# A minibinder against Dictyobacter peroxiredoxin

The starting design is a 72-residue minibinder that rests two helices and their connecting loop against a peroxiredoxin from Dictyobacter.

Target sequence: MHMQMNVQAKLDSALRFNIDTGTGHSLILDTDEPDSGEESAGPCPMELLLSALAGCAGIEIMTILRKMKQDIHDYAIEAHGEKVPQPPHIFHTITVEHHFTGSNIHADAIQRAISLVEKRYCSVGLMIDQTTQITHTFSIQNM

Starting design: GEVLTEDSTAAEKVDAFAAALDDPGFDPKENEDIVYAWIDAWIRSDIDPEDDSPEVVELARLFTETTERLLQ

The two are predicted to dock like this:
Amino acid sequence: MHMQMNVQAKLDSALRFNIDTGTGHSLILDTDEPDSGEESAGPCPMELLLSALAGCAGIEIMTILRKMKQDIHDYAIEAHGEKVPQPPHIFHTITVEHHFTGSNIHADAIQRAISLVEKRYCSVGLMIDQTTQITHTFSIQNM
Amino acid sequence: GEVLTEDSTAAEKVDAFAAALDDPGFDPKENEDIVYAWIDAWIRSDIDPEDDSPEVVELARLFTETTERLLQ
């Protein structure tokens, strides 16, 4: 386990940043308000925050469910954030929707995995929930 | 039951976990720190979740039952 984690963000052009992670990956971060007629080149910072939450929760939930022998064939997550109306417009609430497809998936196993993640295992969620209400919901498609 | 230390192996932690679950005097809610240490060890173990040997299936059952009792 690494106790330190580092990223480097470097201005590329306009307000676009090229980010290199300490794990050796790159992504482009851009403004959500590009100039007229231009398309953004990547996600905005608040979208990366939602993505980090969905990914952290998803990794931990999937790990736990596999240890519980749940047979998950497909797993998709949606995260929906609602901002306060006053600047700097932080998220007041985030809803995270978990969609599972598989065989013999048990709803109580998913609820237990979500509870463990909320209480202990999703570090991103534990940081964010200091200022933002996070709610998890799920659906199951058993084949 | 065995006494868990920070030097205990993952297998020793799992064996102590199974023994504690069978002890009728053991209350997971009165021992949350110890129980979460066992859950941590299971979640982070190198045990292959696709391993269907009887031992691993039994450990998965114990993990499930203990999280159920802890989260009630």

Binder helix 2 lies against target Ile64, Arg120 and Tyr121. The loop hydrogen-bonds to target Lys67 and Lys69, while helix 3 covers target Met68, Arg112 and Leu116.

All structures and binding outcomes here come from computation, not experiment. Each variant is built on the best design so far, called the baseline, and compared with it. Changes carry forward only where stated.

## Helix 3

Binder Thr66 has no lasting contact with the target. What does T66V do?

Prediction: The change is expected to enhance affinity and enters the baseline. Val66 also stays off the target, but binder Tyr36 gains packing against target Leu116 and Tyr121, while binder Thr67 leaves Leu116. The benefit may be indirect, with a nonpolar side chain helping the binder's helices settle.

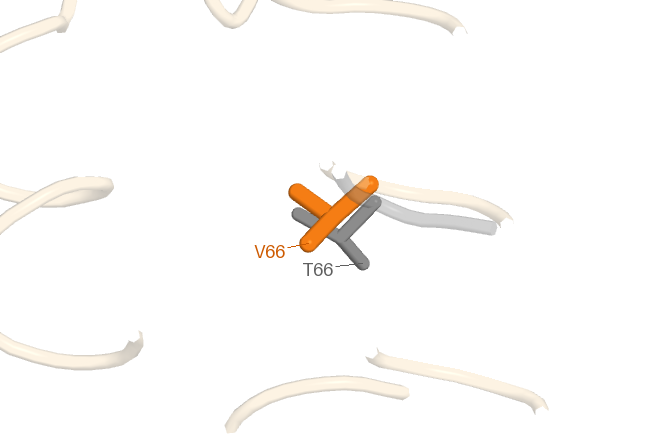
T66V, with no target residue near enough to draw; close-ups show the old side chain in gray, the new in orange and target residues in blue. Throughout, dashed lines are the polar contacts of just the one model drawn; the text follows the consensus of the predictions, so the two can differ.

Next door, binder Thr67 now hydrogen-bonds to target Arg112. How does T67V fare?

Prediction: The variant scores level with the baseline, so Thr67 stays. Valine packs against target Met68, Arg112 and Leu116, a gain that may just offset the lost hydrogen bond.

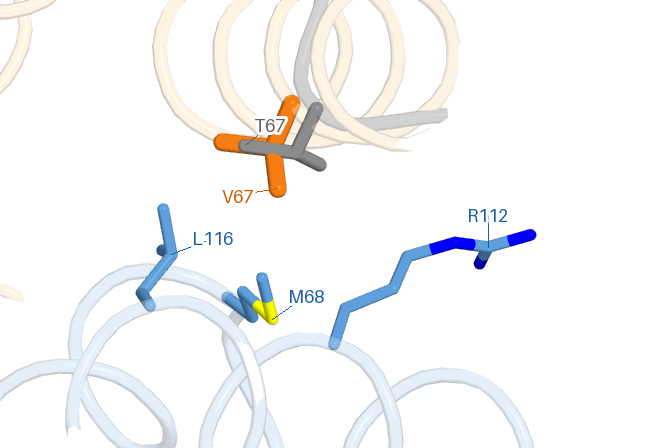
T67V with target Met68, Arg112 and Leu116.

## From helix 2 to the Lys67 and Lys69 edge

In binder helix 2, Tyr36 lies against target Leu116, Arg120 and Tyr121, and Asp40 against Tyr121. What follows from Y36K together with D40E?

Prediction: The pair is predicted to impair binding severely and is dropped. No reliable bound arrangement emerges. Replacing an aromatic ring with a positive charge near target Arg120 could be costly, as could lengthening the acid, but the two effects cannot be separated.

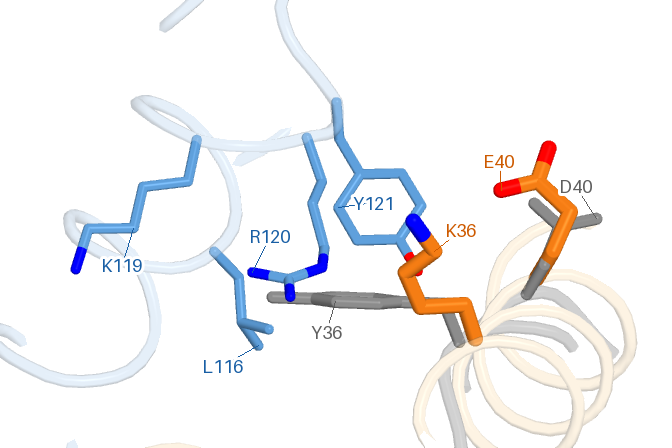
Y36K and D40E with target Leu116, Lys119, Arg120 and Tyr121.

Val57, in binder helix 3, only grazes target Lys69. Does V57R make a difference?

Prediction: Computed affinity is essentially unchanged, and valine stays. Arginine finds no steady partner, and nearby contacts trade off: binder Glu50 meets target Lys69 while binder Ala60 leaves it. The position seems too peripheral to matter much.

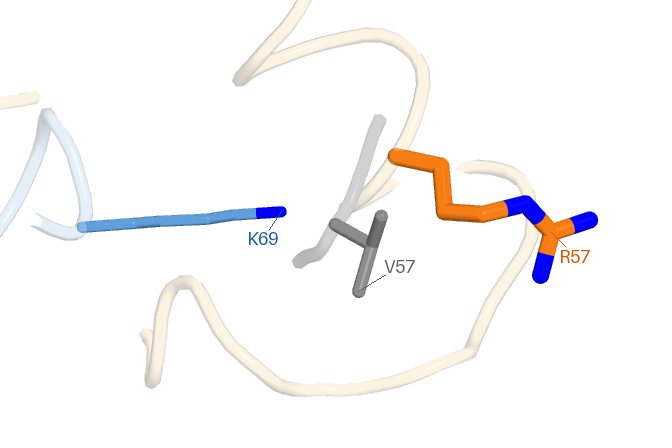
V57R with target Lys69.

Pro28, in binder helix 2, sits clear of the target. What is the effect of P28F?

Prediction: This change is predicted to boost binding and is carried forward. Phe28 makes no steady target contact either. Binder Thr67 now packs against target Met68 and Leu116, while binder Ser45 and Ile47 lose hydrogen bonds to target Lys67. Replacing proline may steady the helix, though the contacts do not establish a cause.

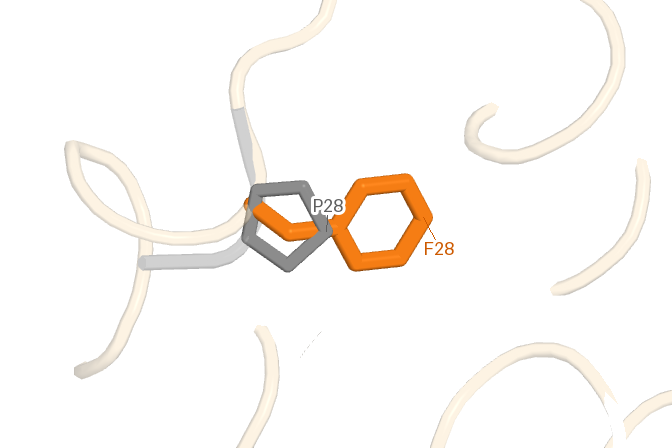
P28F, with no target residue near enough to draw.

Binder Trp42, also in helix 2, packs against target Lys67 and shares a backbone hydrogen bond with it. What happens with W42L?

Prediction: The variant scores about the same as the baseline, which keeps Trp42. Leucine retains the packing but loses the hydrogen bond. Binder Ser45 and Ile47 regain their bonds to Lys67, perhaps compensating.

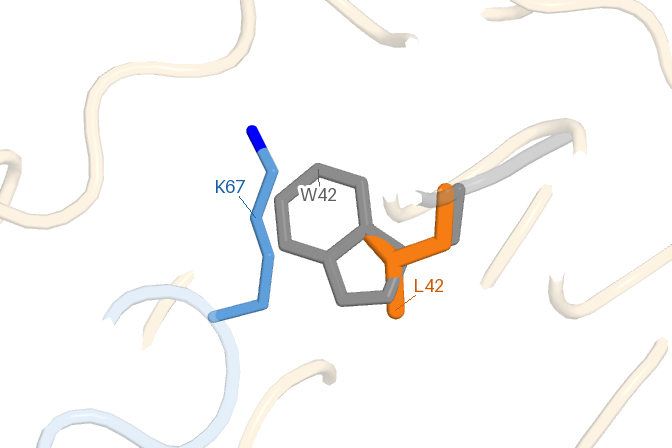
W42L with target Lys67.

## The Met68, Arg112 and Leu116 patch

With Phe28 in place, binder Thr67 rests on target Met68 and Leu116. How does T67V fare in this setting?

Prediction: Here the change is computed to be favorable, and Val67 joins the baseline. It touches target Met68, Arg112 and Leu116, while binder Glu50 and Asp52 gain salt bridges to target Arg66 and Lys69, respectively. Threonine no longer had a hydrogen bond to give up, which may explain why a nonpolar residue of similar size now helps.

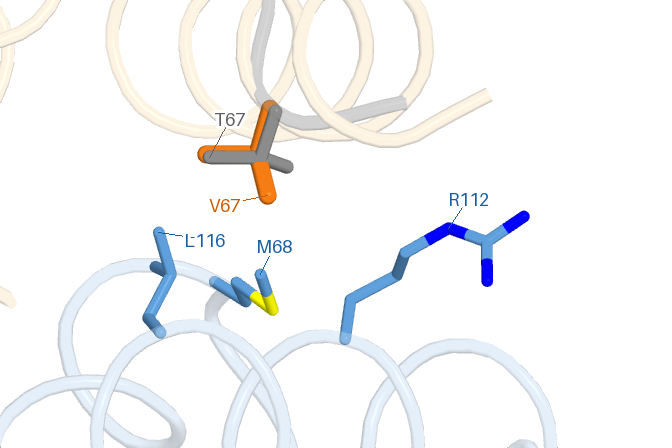
T67V in the Phe28 design, with target Met68, Arg112 and Leu116.

Binder Val67 sits against target Met68, Arg112 and Leu116. What does the longer side chain of V67M do?

Prediction: It is expected to reduce affinity, so valine remains. Methionine also reaches target Ile64, but binder Leu71 loses touch with target Ser115, and binder Trp42 loses a hydrogen bond to the backbone of target Lys67. The extra length probably disturbs a close fit.

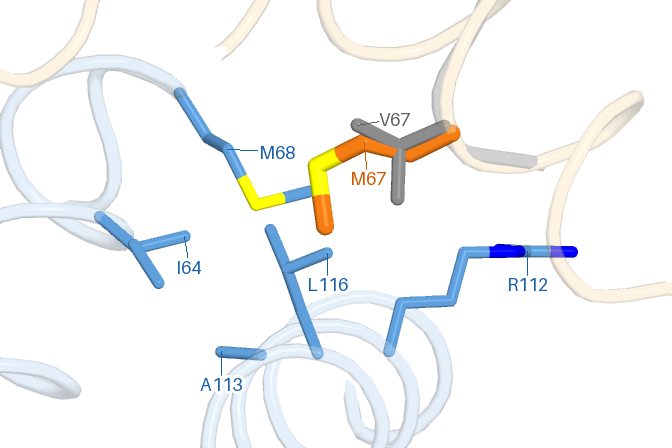
V67M with target Ile64, Met68, Arg112, Ala113 and Leu116.

The binder's last residue, Gln72, just brushes target Arg112. Does Q72L matter?

Prediction: The change is computed to be neutral and is not kept. Leucine makes no steady contact, suggesting that this terminal position contributes little.

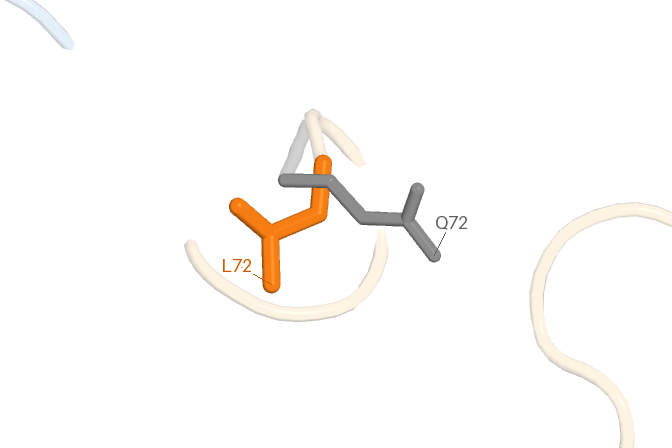
Q72L, with no target residue near enough to draw.

## Helices 2 and 3 and the loop between them

Neither Ile34 nor Trp38, in binder helix 2, keeps contact with the target. What comes of combining I34E and W38L?

Prediction: The variant scores above the baseline and replaces it. Both new residues stay off the target. Binder Asp33 takes over from Asp40 in a salt bridge with target Arg120, binder Ile39 replaces Tyr36 against target Leu116, and Tyr36 regains target Tyr121. Helix 2 may seat differently, but neither change can be credited alone.

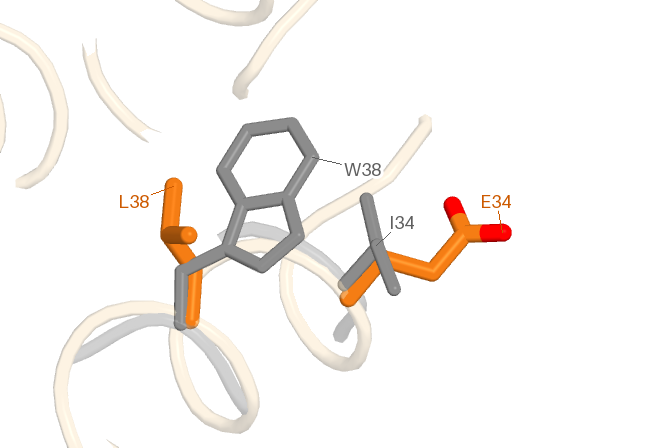
I34E and W38L, with no target residue near enough to draw.

Ile47, in the binder's loop, makes only glancing contact with target Lys67. How does I47M compare?

Prediction: Modelled binding holds steady, and isoleucine stays. Methionine is just as marginal a contact. Binder Asp52 gains a salt bridge to target Lys69 without evident benefit.

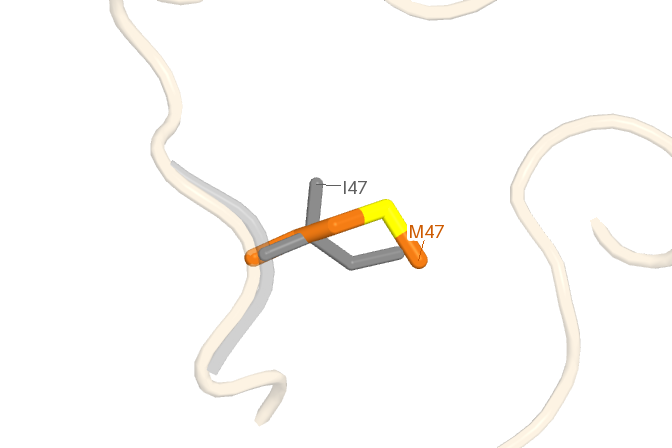
I47M, with no target residue near enough to draw.

Back in helix 3, binder Val67 still contacts target Met68, Arg112 and Leu116. What does V67F bring?

Prediction: The change is predicted to diminish binding sharply and is discarded. Phenylalanine adds target Ile64 to those contacts, while binder Ile39 gives way to Tyr36 at target Leu116. As with methionine, touching more of the target does not help, and the rigid ring probably crowds a site suited to a small residue.

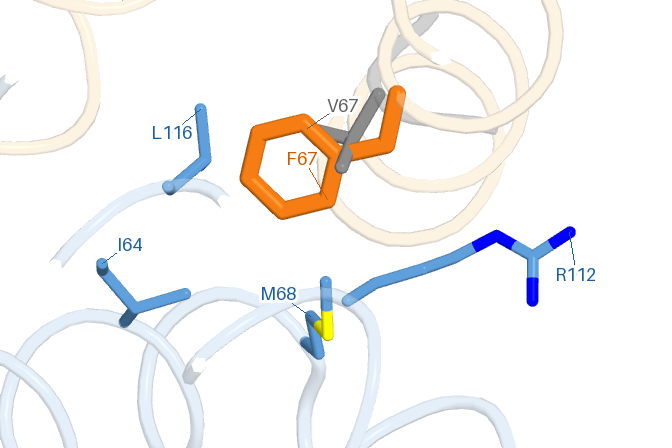
V67F with target Ile64, Met68, Arg112 and Leu116.

Glu50, in the binder's loop, now only skims target Arg66 and Lys69. What if E50Q removes its charge?

Prediction: No real shift in affinity is expected, and Glu50 stays. Glutamine skims the same residues, so the charge seems dispensable. Binder Asp33 loses target Arg120, and binder Ile39 loses target Leu116, at no apparent cost.

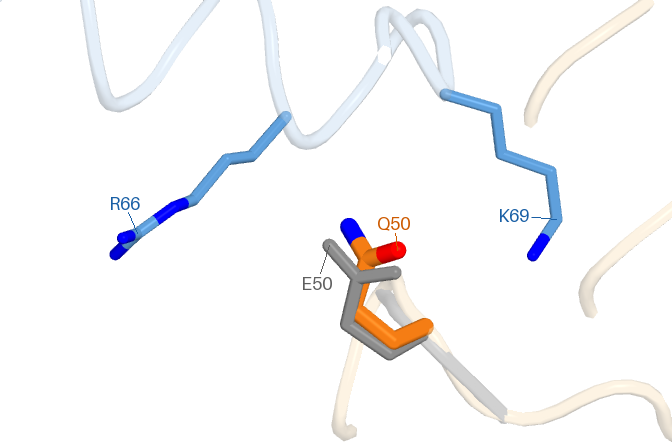
E50Q with target Arg66 and Lys69.

Binder Glu50 lightly touches target Arg66 and Lys69, and binder Val57 grazes Lys69. How do E50A and V57I do together?

Prediction: The pair scores on a par with the baseline and is set aside. Alanine only grazes target Lys69, while isoleucine packs against it. Extra packing on a flexible lysine may be worth little, or the changes may cancel.

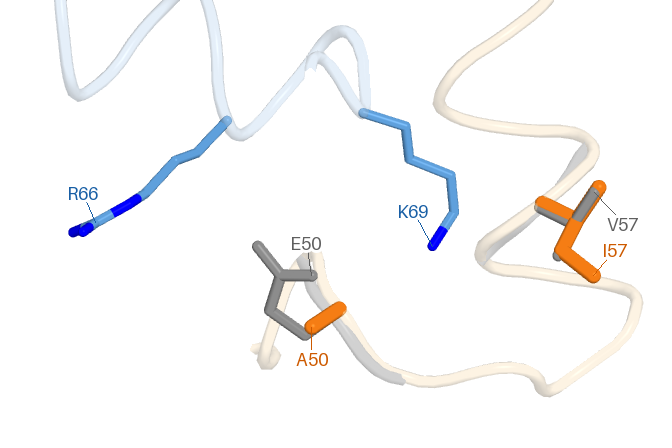
E50A and V57I with target Arg66 and Lys69.

## Helix 2 against Tyr121

Binder Ile39 lies against target Leu116 and Tyr121. What does trimming it with I39V do?

Prediction: The computed effect is negligible, and Ile39 remains. Valine keeps Tyr121 but loses Leu116, which suggests the latter contact is optional.

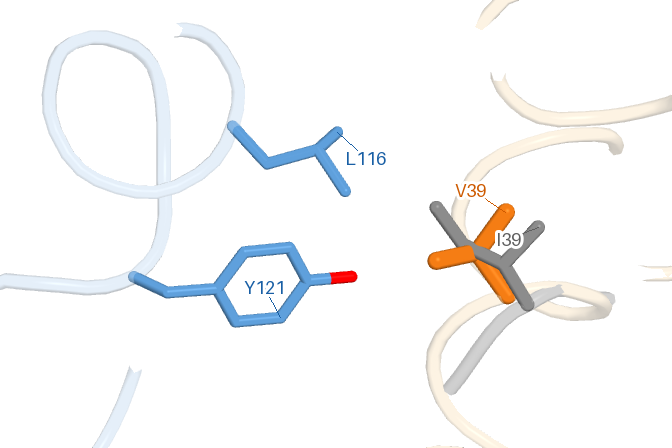
I39V with target Leu116 and Tyr121.

Binder Arg44 forms a salt bridge with target Glu60. What is the result of R44F?

Prediction: Binding is predicted to stay much the same, so arginine is retained. Phenylalanine packs against target Tyr121 instead, and binder Asp40 swaps its packing on Tyr121 for a salt bridge to target Arg120. Aromatic contact may make up for the lost charge pair.

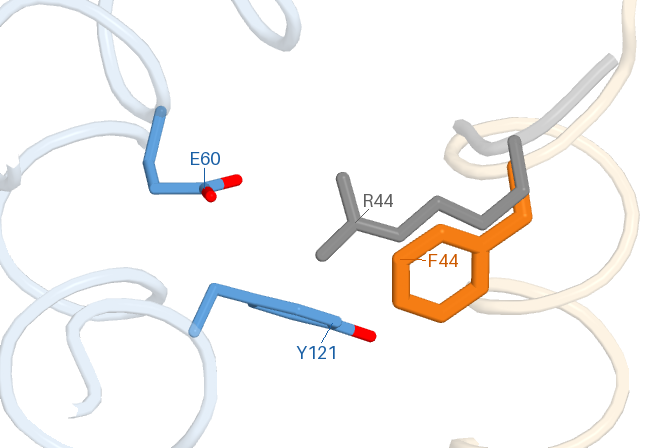
R44F with target Glu60 and Tyr121.

Binder Tyr36 rests against target Arg120 and Tyr121. What happens when Y36F removes its hydroxyl?

Prediction: The variant scores even with the baseline and is not adopted. Phenylalanine keeps both contacts and adds target Leu116 and Lys119, while binder Ile39 leaves Leu116. The ring, rather than the hydroxyl, appears to do the work.

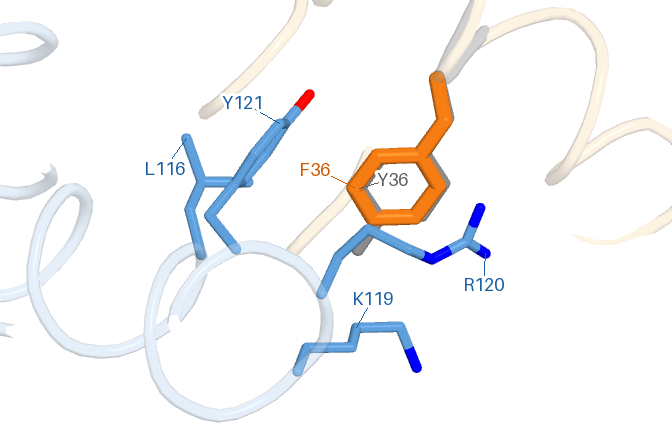
Y36F with target Leu116, Lys119, Arg120 and Tyr121.

## The whole interface

The best design carries P28F, I34E, W38L, T66V and T67V. It is predicted to bind far better than the start, with a confidently modelled interface.

Final design: GEVLTEDSTAAEKVDAFAAALDDPGFDFKENEDEVYALIDAWIRSDIDPEDDSPEVVELARLFTEVVERLLQ

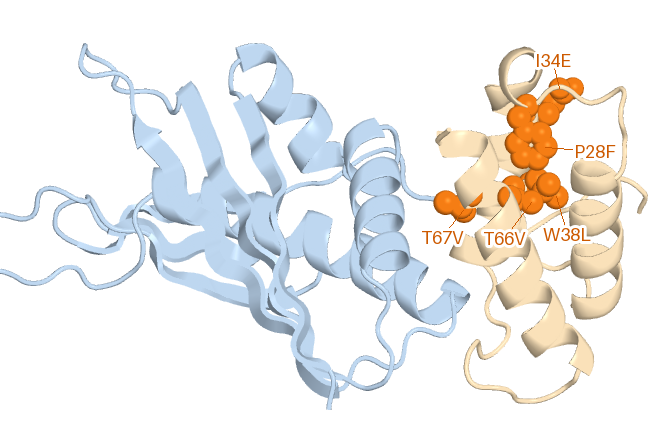
The final complex, with the target in pale blue, the binder in pale orange and side chains that differ from the start as orange spheres.

The predictions favor a compact nonpolar residue at binder position 67, against target Met68, Arg112 and Leu116. Valine does best in the Phe28 background, and the bulkier methionine and phenylalanine are best avoided. Binder Ile43, Phe63 and Leu71 supply the surrounding hydrophobic packing, though none was varied.

Beside target Arg120 and Tyr121, the predictions favor keeping an aromatic ring at binder position 36 and aspartate at 40, and avoiding the Lys36 and Glu40 combination. Isoleucine or valine serves at 39.

Around the rim, binder Asp33 and Glu68 pair with target Arg120 and Arg112, and the loop holds target Lys67 and Lys69 through backbone hydrogen bonds. Binder positions 42, 44, 47, 50, 57 and 72 tolerate the changes tried, with no predicted gain.

Finally, the predictions favor Phe28, Val66 and the Glu34 and Leu38 pair, none of which steadily touches the target. This surface seems to reward a well-seated binder with closely fitting side chains more than one that simply adds contacts.